Student: What is the target, and where does the binder sit?

Tutor: It is an XRE family transcriptional regulator from Clostridia, possibly just one domain. The binder, an antibody Fv, sits on a mostly helical patch with an adjoining loop.

Student: Here is the target: MEVYKVIGCEMKNKGVTQTWVVNEANALDKSLNLTNNKLSAILSGKRKIAGEEFIALCRVLGLETHNFISKEKNASKAS

And the starting design: VH: EVQLVESGGGLVQPGGSLRLSCAASGYTVTNSLIHWVRQAPGKGLEWIGGIDFNDLQTIFSPKFKGRFTISADTSKNTAYLQMNSLRAEDTAVYYCARDYLTPGLDYWGQGTLVTVSS VL: DIQMTQSPSSLSASVGDRVTITCRASSSDPYDEVHWYQQKPGKAPKLLIYSTDDLESGVPSRFSGSRSGTDFTLTISSLQPEDFATYYCQQRRPPWTFGQGTKVEIK

Backbone model:
């Protein structure tokens, strides 16, 4: 499962908006300088997620690294 | 400098409709959300929902989805709360609040009273 | 959905007293955060503390926040006459829920 798809799915599942996620991530790590444009590019697969961005987004969304490794089981749980 | 001004409150009969407005100014409104929070007399705070001014996406408390809708006019930096099928228990002060750079709701309007009574 | 159980519902204290108010979250996410608001009669709520322990600009240093497990605590180290108000916690993640409020009355 591609990382950006898991992040996008969790944003939809939690009902959060892109601006909220950007602002919360930047509050966690002031050096991130995440923008709506950067996050849109990440979520569409056009931009590779940086490690610091990945850590911040997981903290904002309550995701753990195992959610990205066992994609088939995670997808079955969601349905 | 930062201003959130609610308007549109008043007396309405049960089953009626009302639209509230929240005009925002004094900051970069397009990079923020505006949320609606209500407070019944003598009661606590209750989040209704919000709107992202960047893309007009809304988020809602499940309790209010269906009867209430949220929209915005970005040219006026104004958010709206449309309330339909109003009931006596919807009587409350309705606040709009800013969700911007500081986590949480860092600036609130003064509120507008909605009274639902025959 | 995360429920916030706030206690006590009200309290009376004297000027100079140390006051603590607790919100208990129904979930134990280690990265969860709580925001605290003060509301005076007839006024809109005011953000005091965001993200559990960060003081909002202009808020006196006698206010502080902390967390232990699922318990989030607001502390007023030396209560002042202007601190009589109702205090609400708010959990960080949507759908947002507020605690029921704690009314602080000054003797």
């Amino acid at each position: 499962m591609e990382v950006y798809k898991v992040i996008g799915c969790e944003m939809k599942n939690k009902g959060v908006t892109q601006t909220w996620v950007v602002n919360e991530a930047n509050a966690l790590d002031k050096s991130l300088n995440l923008t709506n444009n950067k996050l849109s590019a990440i979520l569409s697969g056009k931009r590779k997620i940086a490690g610091e961005e990945f850590i911040a987004l997981c903290r904002v969304l309550g995701l753990e690294t195992h959610n990205f490794i066992s994609k088939e089981k995670n997808a079955s749980k969601a349905s | 400098e930062v201003q959130l001004v609610e308007s549109g409150g008043g007396l309405v009969q049960p089953g009626g409709s009302l639209r509230l407005s929240c005009a925002a100014s004094g900051y970069t409104v397009t990079n923020s959300l505006i949320h609606w929070v209500r407070q019944a007399p003598g009661k606590g705070l209750e989040w209704i929902g919000g709107i992202d001014f960047n893309d007009l996406q809304t988020i809602f408390s499940p309790k209010f989805k269906g009867r209430f809708t949220i929209s915005a006019d970005t040219s006026k930096n104004t958010a709206y709360l449309q309330m339909n099928s109003l009931r006596a228990e919807d009587t409350a002060v309705y606040y709009c609040a800013r969700d911007y750079l500081t986590p949480g709701l860092d600036y609130w309007g003064q509120g507008t009273l909605v009274t639902v009574s025959s | 959905d995360i429920q916030m159980t706030q206690s006590p519902s009200s309290l009376s204290a004297s000027v100079g007293d140390r006051v603590t108010i607790t919100c208990r979250a129904s979930s134990s996410d280690p990265y969860d955060e709580v925001h605290w608001y003060q509301q005076k009669p007839g006024k809109a709520p005011k953000l005091l503390i965001y993200s559990t322990d960060d003081l909002e600009s202009g808020v006196p240093s006698r206010f502080s926040g902390s967390r232990s497990g699922t318990d989030f605590t607001l502390t007023i180290s030396s209560l002042q006459p202007e601190d009589f108000a109702t205090y609400y916690c708010q959990q960080r993640r949507p759908p947002w829920t507020f605690g029921q409020g704690t009314k602080v009355e000054i003797k």

Tutor: HC and LC mark the binder's heavy and light chains, each numbered sequentially. All structures and outcomes here are model predictions, so experiments might disagree.

Student: Does phenylalanine in place of HC Asn31, with glutamate in place of HC Asp52, reduce affinity?

Tutor: Yes, predicted affinity drops sharply. HC Asn31 in CDR-H1 hydrogen-bonds to target Asn23's backbone, and HC Asp52 in CDR-H2 to target Thr17 and Thr19. Longer glutamate may overshoot those partners, but the variant has no reliable placement, and neither swap can be blamed alone.

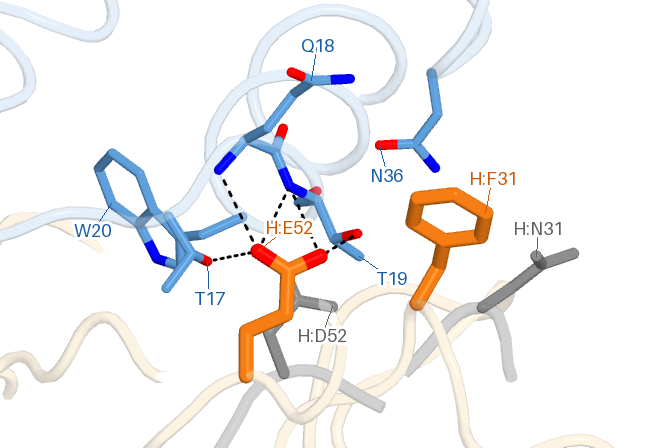
Glutamate for HC Asp52 and phenylalanine for HC Asn31, old side chains gray and new orange, with target Thr17, Thr19 and Trp20 in blue. Throughout, dashed lines are the polar contacts of just the one model drawn; the text goes by what most predictions agree on, which may be fewer bonds.

Student: Would arginine in place of HC Pro103 mature affinity?

Tutor: No, it badly erodes predicted affinity. This CDR-H3 proline rests against target Ala27. The variant's position is uncertain, but a long, charged side chain probably suits that small nonpolar contact poorly.

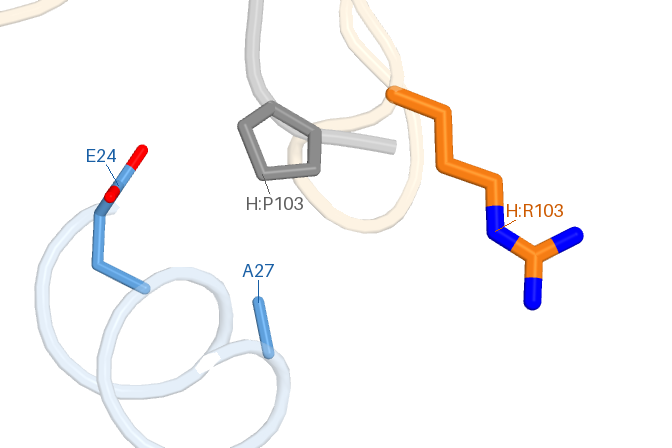
Arginine for HC Pro103, near target Glu24 and Ala27.

Student: Does valine in place of HC Leu33 impair binding?

Tutor: Yes, modelled binding is impaired. This CDR-H1 leucine lies against target Thr17, Thr19 and Trp20. Valine may be too short to fill that space, though its contacts cannot be assigned.

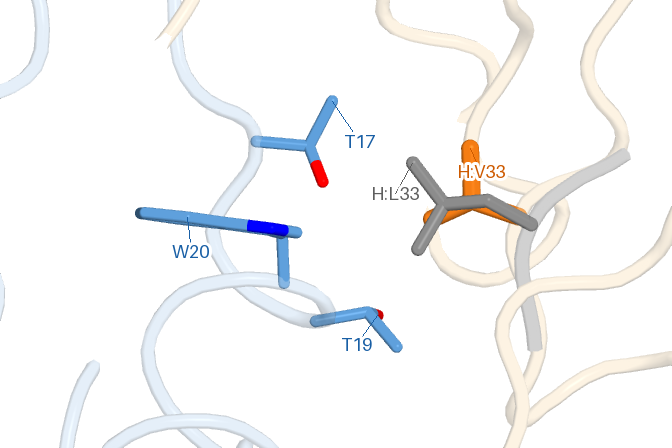
Valine for HC Leu33, near target Thr17, Thr19 and Trp20.

Student: Does arginine in place of HC Asn54 lower affinity?

Tutor: Yes, computed affinity falls steeply. The CDR-H2 asparagine touches target Asn36, whereas arginine yields no dependable complex. Its bulk or charge may be hard to accommodate.

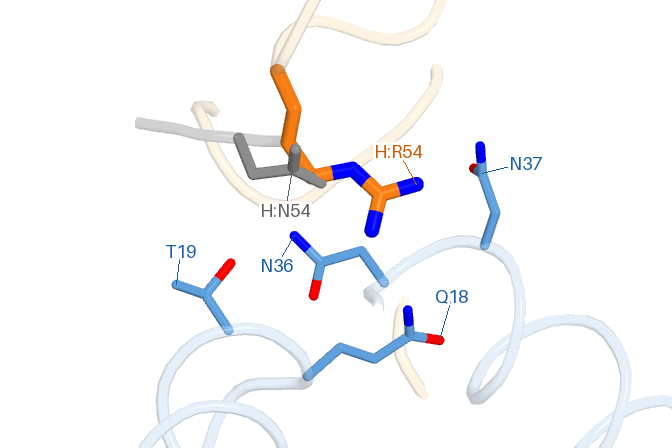
Arginine for HC Asn54, near target Gln18, Thr19 and Asn36.

Student: Is glutamate in place of HC Asp99 affinity-maturing?

Tutor: Yes, predicted affinity improves, and this becomes the reference. The CDR-H3 aspartate sits near target Glu24, another negative charge. Glutamate instead hydrogen-bonds to target Asn23, so its extra reach may ease repulsion while finding a partner. HC Asn31 loses its bond to that asparagine, but HC Pro103 now touches it. LC Asp54 also gains a salt bridge to target Lys30, and LC Arg92 settles against target Glu24.

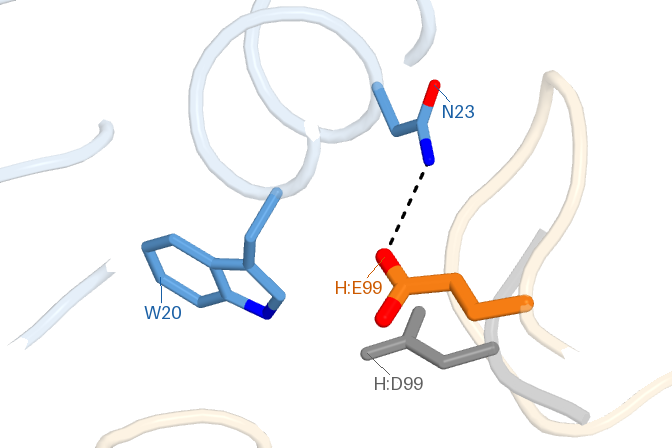
Glutamate for HC Asp99, near target Trp20 and Asn23.

Student: Does serine in place of HC Leu101 hurt binding?

Tutor: No, predicted binding is about the same, and the reference stays. Either residue at this CDR-H3 position only grazes target Asn23, so there seems little to lose.

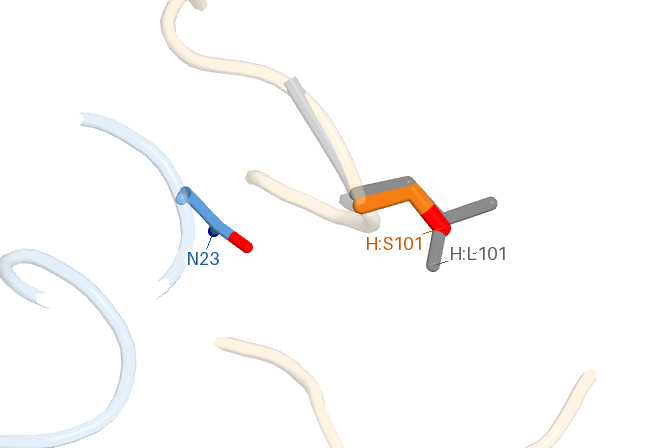
Serine for HC Leu101, near target Asn23.

Student: Do valine in place of HC Ile59 and aspartate in place of HC Thr102 reduce affinity?

Tutor: Yes, modelled affinity decreases greatly. In CDR-H2, isoleucine covers target Gly15, Val16 and Thr17, while valine reaches only Val16. LC Pro94 also loses contact with target Trp20. In CDR-H3, threonine skims target Asn23, while aspartate forms a salt bridge with target Lys30. Lost packing may outweigh that bridge, though the swaps' effects are not separated.

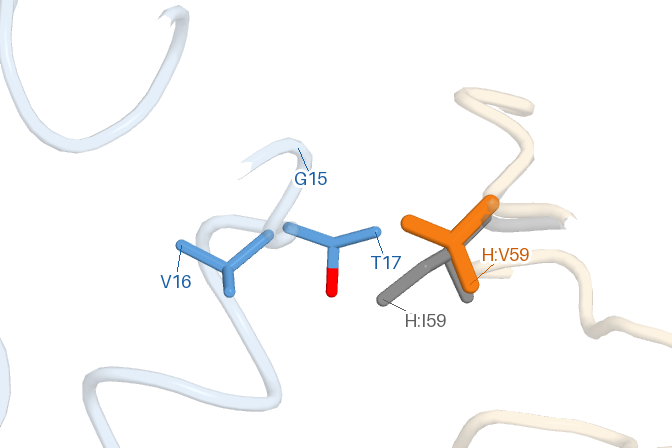
Valine for HC Ile59, near target Gly15, Val16 and Thr17.

Student: Would glycine in place of HC Leu33, with aspartate in place of LC Tyr31, mature affinity?

Tutor: No, expected affinity erodes severely, with no trustworthy arrangement. Glycine removes the side chain that meets target Thr17, Thr19 and Trp20, and aspartate removes the CDR-L1 ring lying against target Arg59. Either loss could matter.

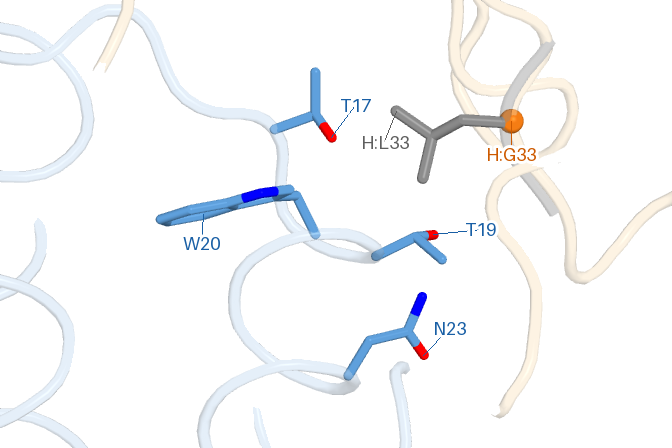
Glycine for HC Leu33, overlaid on the reference pose near target Thr17, Thr19 and Trp20.

Student: Does arginine in place of HC Pro103 impair binding in the current reference?

Tutor: Yes, predicted binding is again heavily impaired. Proline now nestles against target Asn23, Glu24 and Ala27, while arginine leaves the complex unresolved. Compact shape and loop rigidity may matter more than a possible charge pair with that glutamate.

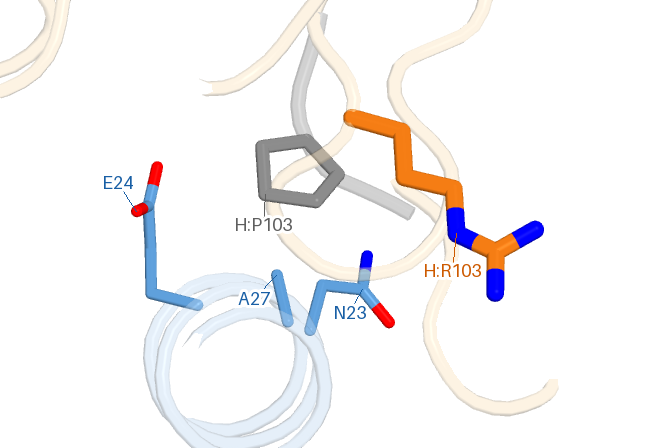
Arginine for HC Pro103, overlaid on the reference pose near target Asn23, Glu24 and Ala27.

Student: Do tyrosine in place of HC Pro103 and valine in place of LC Arg92 lower affinity?

Tutor: Yes, computed affinity plunges, and the new contacts are unclear. LC Arg92 in CDR-L3 forms a salt bridge with target Glu24 and hydrogen-bonds to the backbone of target Arg59 and Val60. Valine's side chain can do neither, and tyrosine may also crowd proline's spot.

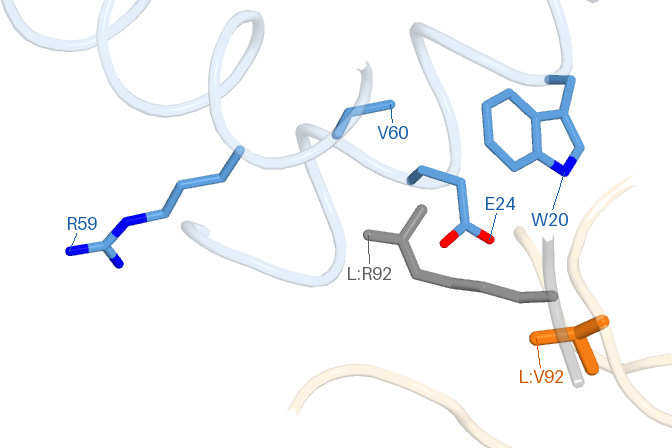
Valine for LC Arg92, near target Glu24, Arg59 and Val60.

Student: Are asparagine in place of HC Asp52 and alanine in place of LC Arg93 affinity-maturing?

Tutor: No, together they strongly erode predicted affinity and leave no convincing placement. Neutral asparagine may accept hydrogen bonds from target Thr17 and Thr19 less well. Alanine in CDR-L3 removes a positive charge near target Lys14, but also the side chain suited to bonding the backbone of target Arg59 and Val60.

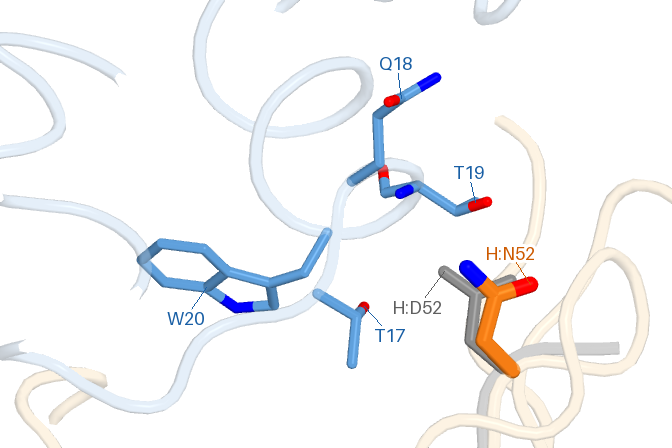
Asparagine for HC Asp52, overlaid on the reference pose near target Thr17 and Thr19.

Student: Does lysine in place of LC Arg92 impair binding?

Tutor: Yes, modelled binding suffers greatly, and the geometry becomes uncertain. Lysine keeps the charge, which suggests that arginine's broad, branched tip is needed to reach both target Glu24 and the target backbone.

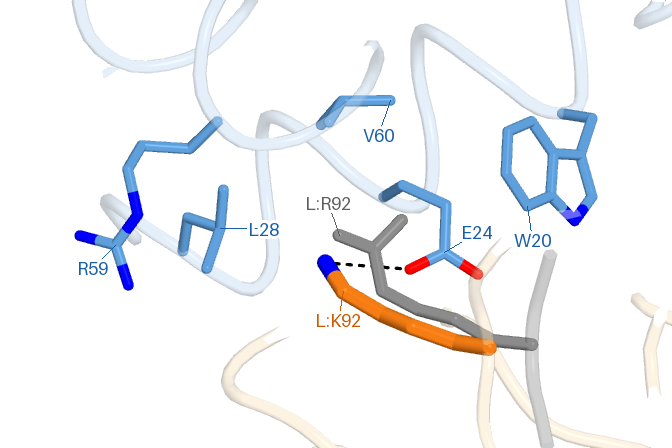
Lysine for LC Arg92, near target Glu24, Arg59 and Val60.

Student: Do serine in place of LC Asp54 and leucine in place of LC Trp96 reduce affinity?

Tutor: No, predicted affinity increases, and both enter the reference. In CDR-L2, the salt bridge to target Lys30 gives way to a faint contact. In CDR-L3, tryptophan presses against target Trp20, which leucine hardly reaches. These contacts do not explain the gain, and neither swap earns separate credit.

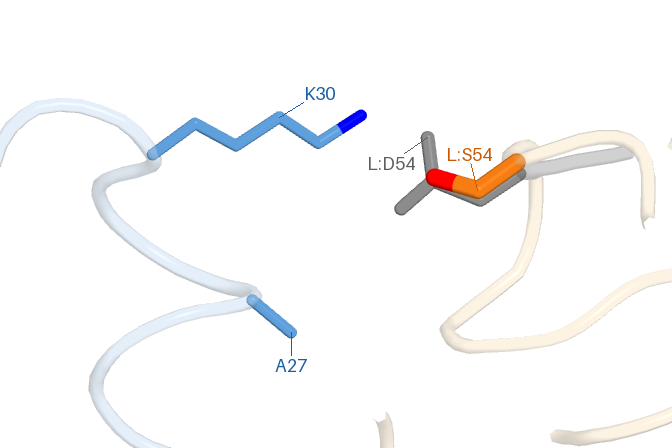
Serine for LC Asp54, near target Ala27 and Lys30.

Student: Would asparagine in place of LC Tyr31 mature affinity?

Tutor: No, it sharply erodes computed affinity. Both residues touch target Arg59, so the contacts alone do not explain it. A broad aromatic ring may support arginine better than a small amide does.

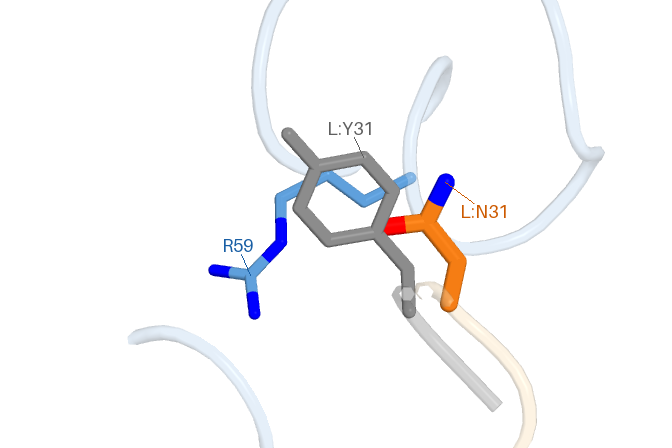
Asparagine for LC Tyr31, near target Arg59.

Student: Does tyrosine in place of LC Arg93 hurt binding?

Tutor: Yes, predicted binding is far weaker, with no well-defined complex. Arginine hydrogen-bonds to the backbone of target Arg59 and Val60, near a helix end. Exposed carbonyls there probably favor its positive charge and multiple donors over tyrosine's hydroxyl.

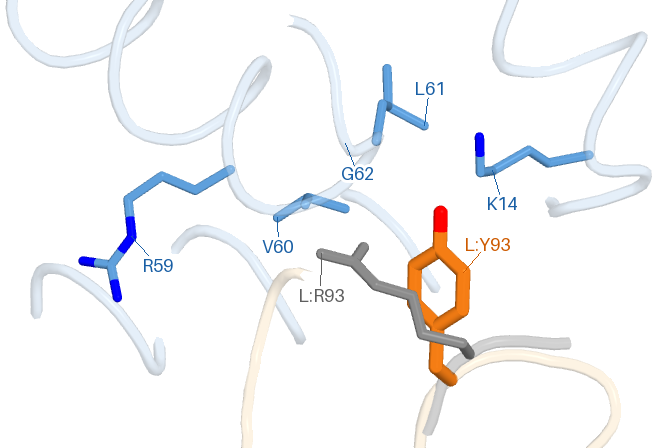
Tyrosine for LC Arg93, near target Lys14, Arg59 and Val60.

Student: Do tryptophan in place of HC Asp52 and proline in place of LC Leu96 lower affinity?

Tutor: Yes, expected affinity falls a long way, and the variant cannot be placed reliably. Tryptophan is unlikely to reproduce aspartate's bonds to target Thr17 and Thr19. The leucine only brushes target Trp20, but proline could distort its loop.

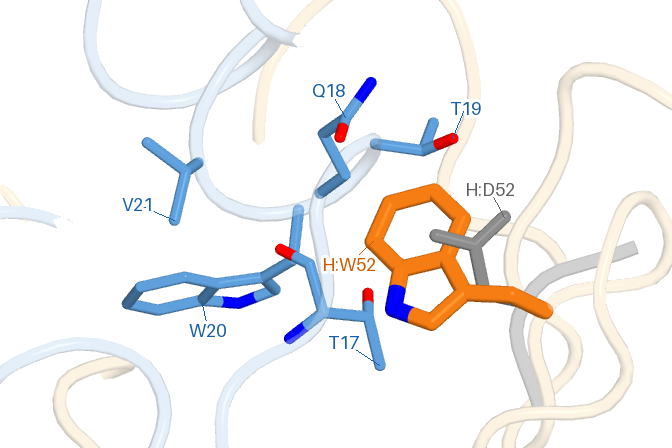
Tryptophan for HC Asp52, overlaid on the reference pose near target Thr17, Thr19 and Trp20.

Student: Is leucine in place of LC Glu33 affinity-maturing?

Tutor: Yes, it matures predicted affinity and joins the reference. The CDR-L1 glutamate scarcely meets target Leu28, whereas leucine fits against both target Ala27 and Leu28, plausibly a better match for that nonpolar patch. LC Tyr31 also gains contact with target Leu28, although LC Arg92 loses its bond to target Val60's backbone.

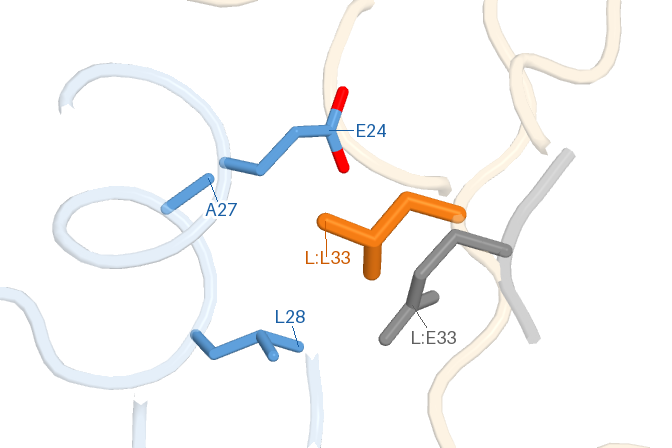
Leucine for LC Glu33, near target Glu24, Ala27 and Leu28.

Student: Does isoleucine in place of HC Leu33 impair binding?

Tutor: No, modelled binding is left intact. These similarly sized hydrophobic residues both meet target Thr19 and Trp20. HC Asn54 gains a hydrogen bond to target Gln18, and HC Ile59 a contact with target Thr17, without clear benefit, so the reference keeps leucine.

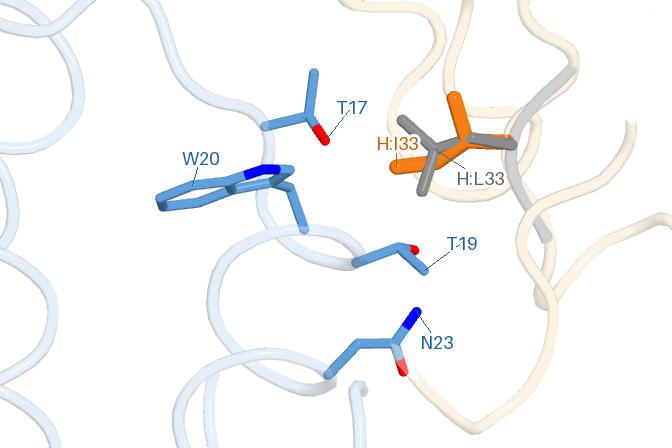
Isoleucine for HC Leu33, near target Thr17, Thr19 and Trp20.

Student: Which design is best overall?

Tutor: The one carrying HC Glu99, LC Leu33, LC Ser54 and LC Leu96. It is predicted to bind far better than the start, with a confidently modelled interface: VH: EVQLVESGGGLVQPGGSLRLSCAASGYTVTNSLIHWVRQAPGKGLEWIGGIDFNDLQTIFSPKFKGRFTISADTSKNTAYLQMNSLRAEDTAVYYCAREYLTPGLDYWGQGTLVTVSS VL: DIQMTQSPSSLSASVGDRVTITCRASSSDPYDLVHWYQQKPGKAPKLLIYSTDSLESGVPSRFSGSRSGTDFTLTISSLQPEDFATYYCQQRRPPLTFGQGTKVEIK

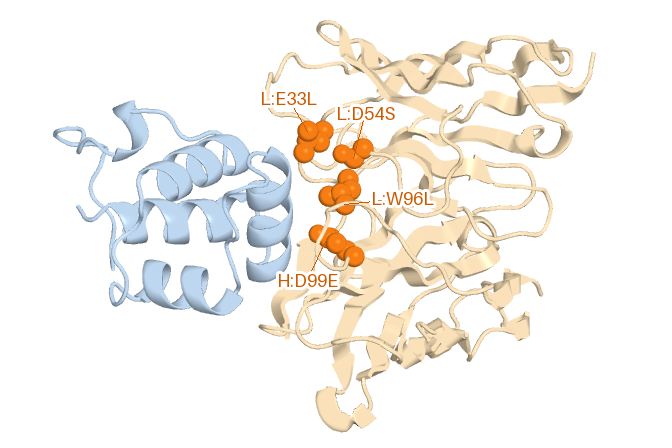
The final complex, target pale blue and binder pale orange, with side chains that differ from the start as orange spheres.

Student: So what does this target want from a binder?

Tutor: The predictions favor specific polar partners: a short acid at HC 52 for target Thr17 and Thr19, glutamate at HC 99 for target Asn23, arginine at LC 92 for target Glu24, and arginine at LC 93 for the backbone of target Arg59 and Val60.

Around these, they favor close packing: leucine or isoleucine at HC 33 against target Trp20, proline at HC 103 and leucine at LC 33 over target Ala27, and tyrosine at LC 31 against target Leu28 and Arg59. HC Ile59 and LC Pro94 cover target Val16 and Trp20. The preferences at HC 52 and HC 59 are less certain, since they change only in paired swaps, and LC Pro94 is never varied.

They disfavor arginine at HC 54 or HC 103, smaller side chains at HC 33 or LC 31, and replacing either CDR-L3 arginine, even with lysine at LC 92. A salt bridge to target Lys30 appears dispensable, and not worth sacrificing packing for.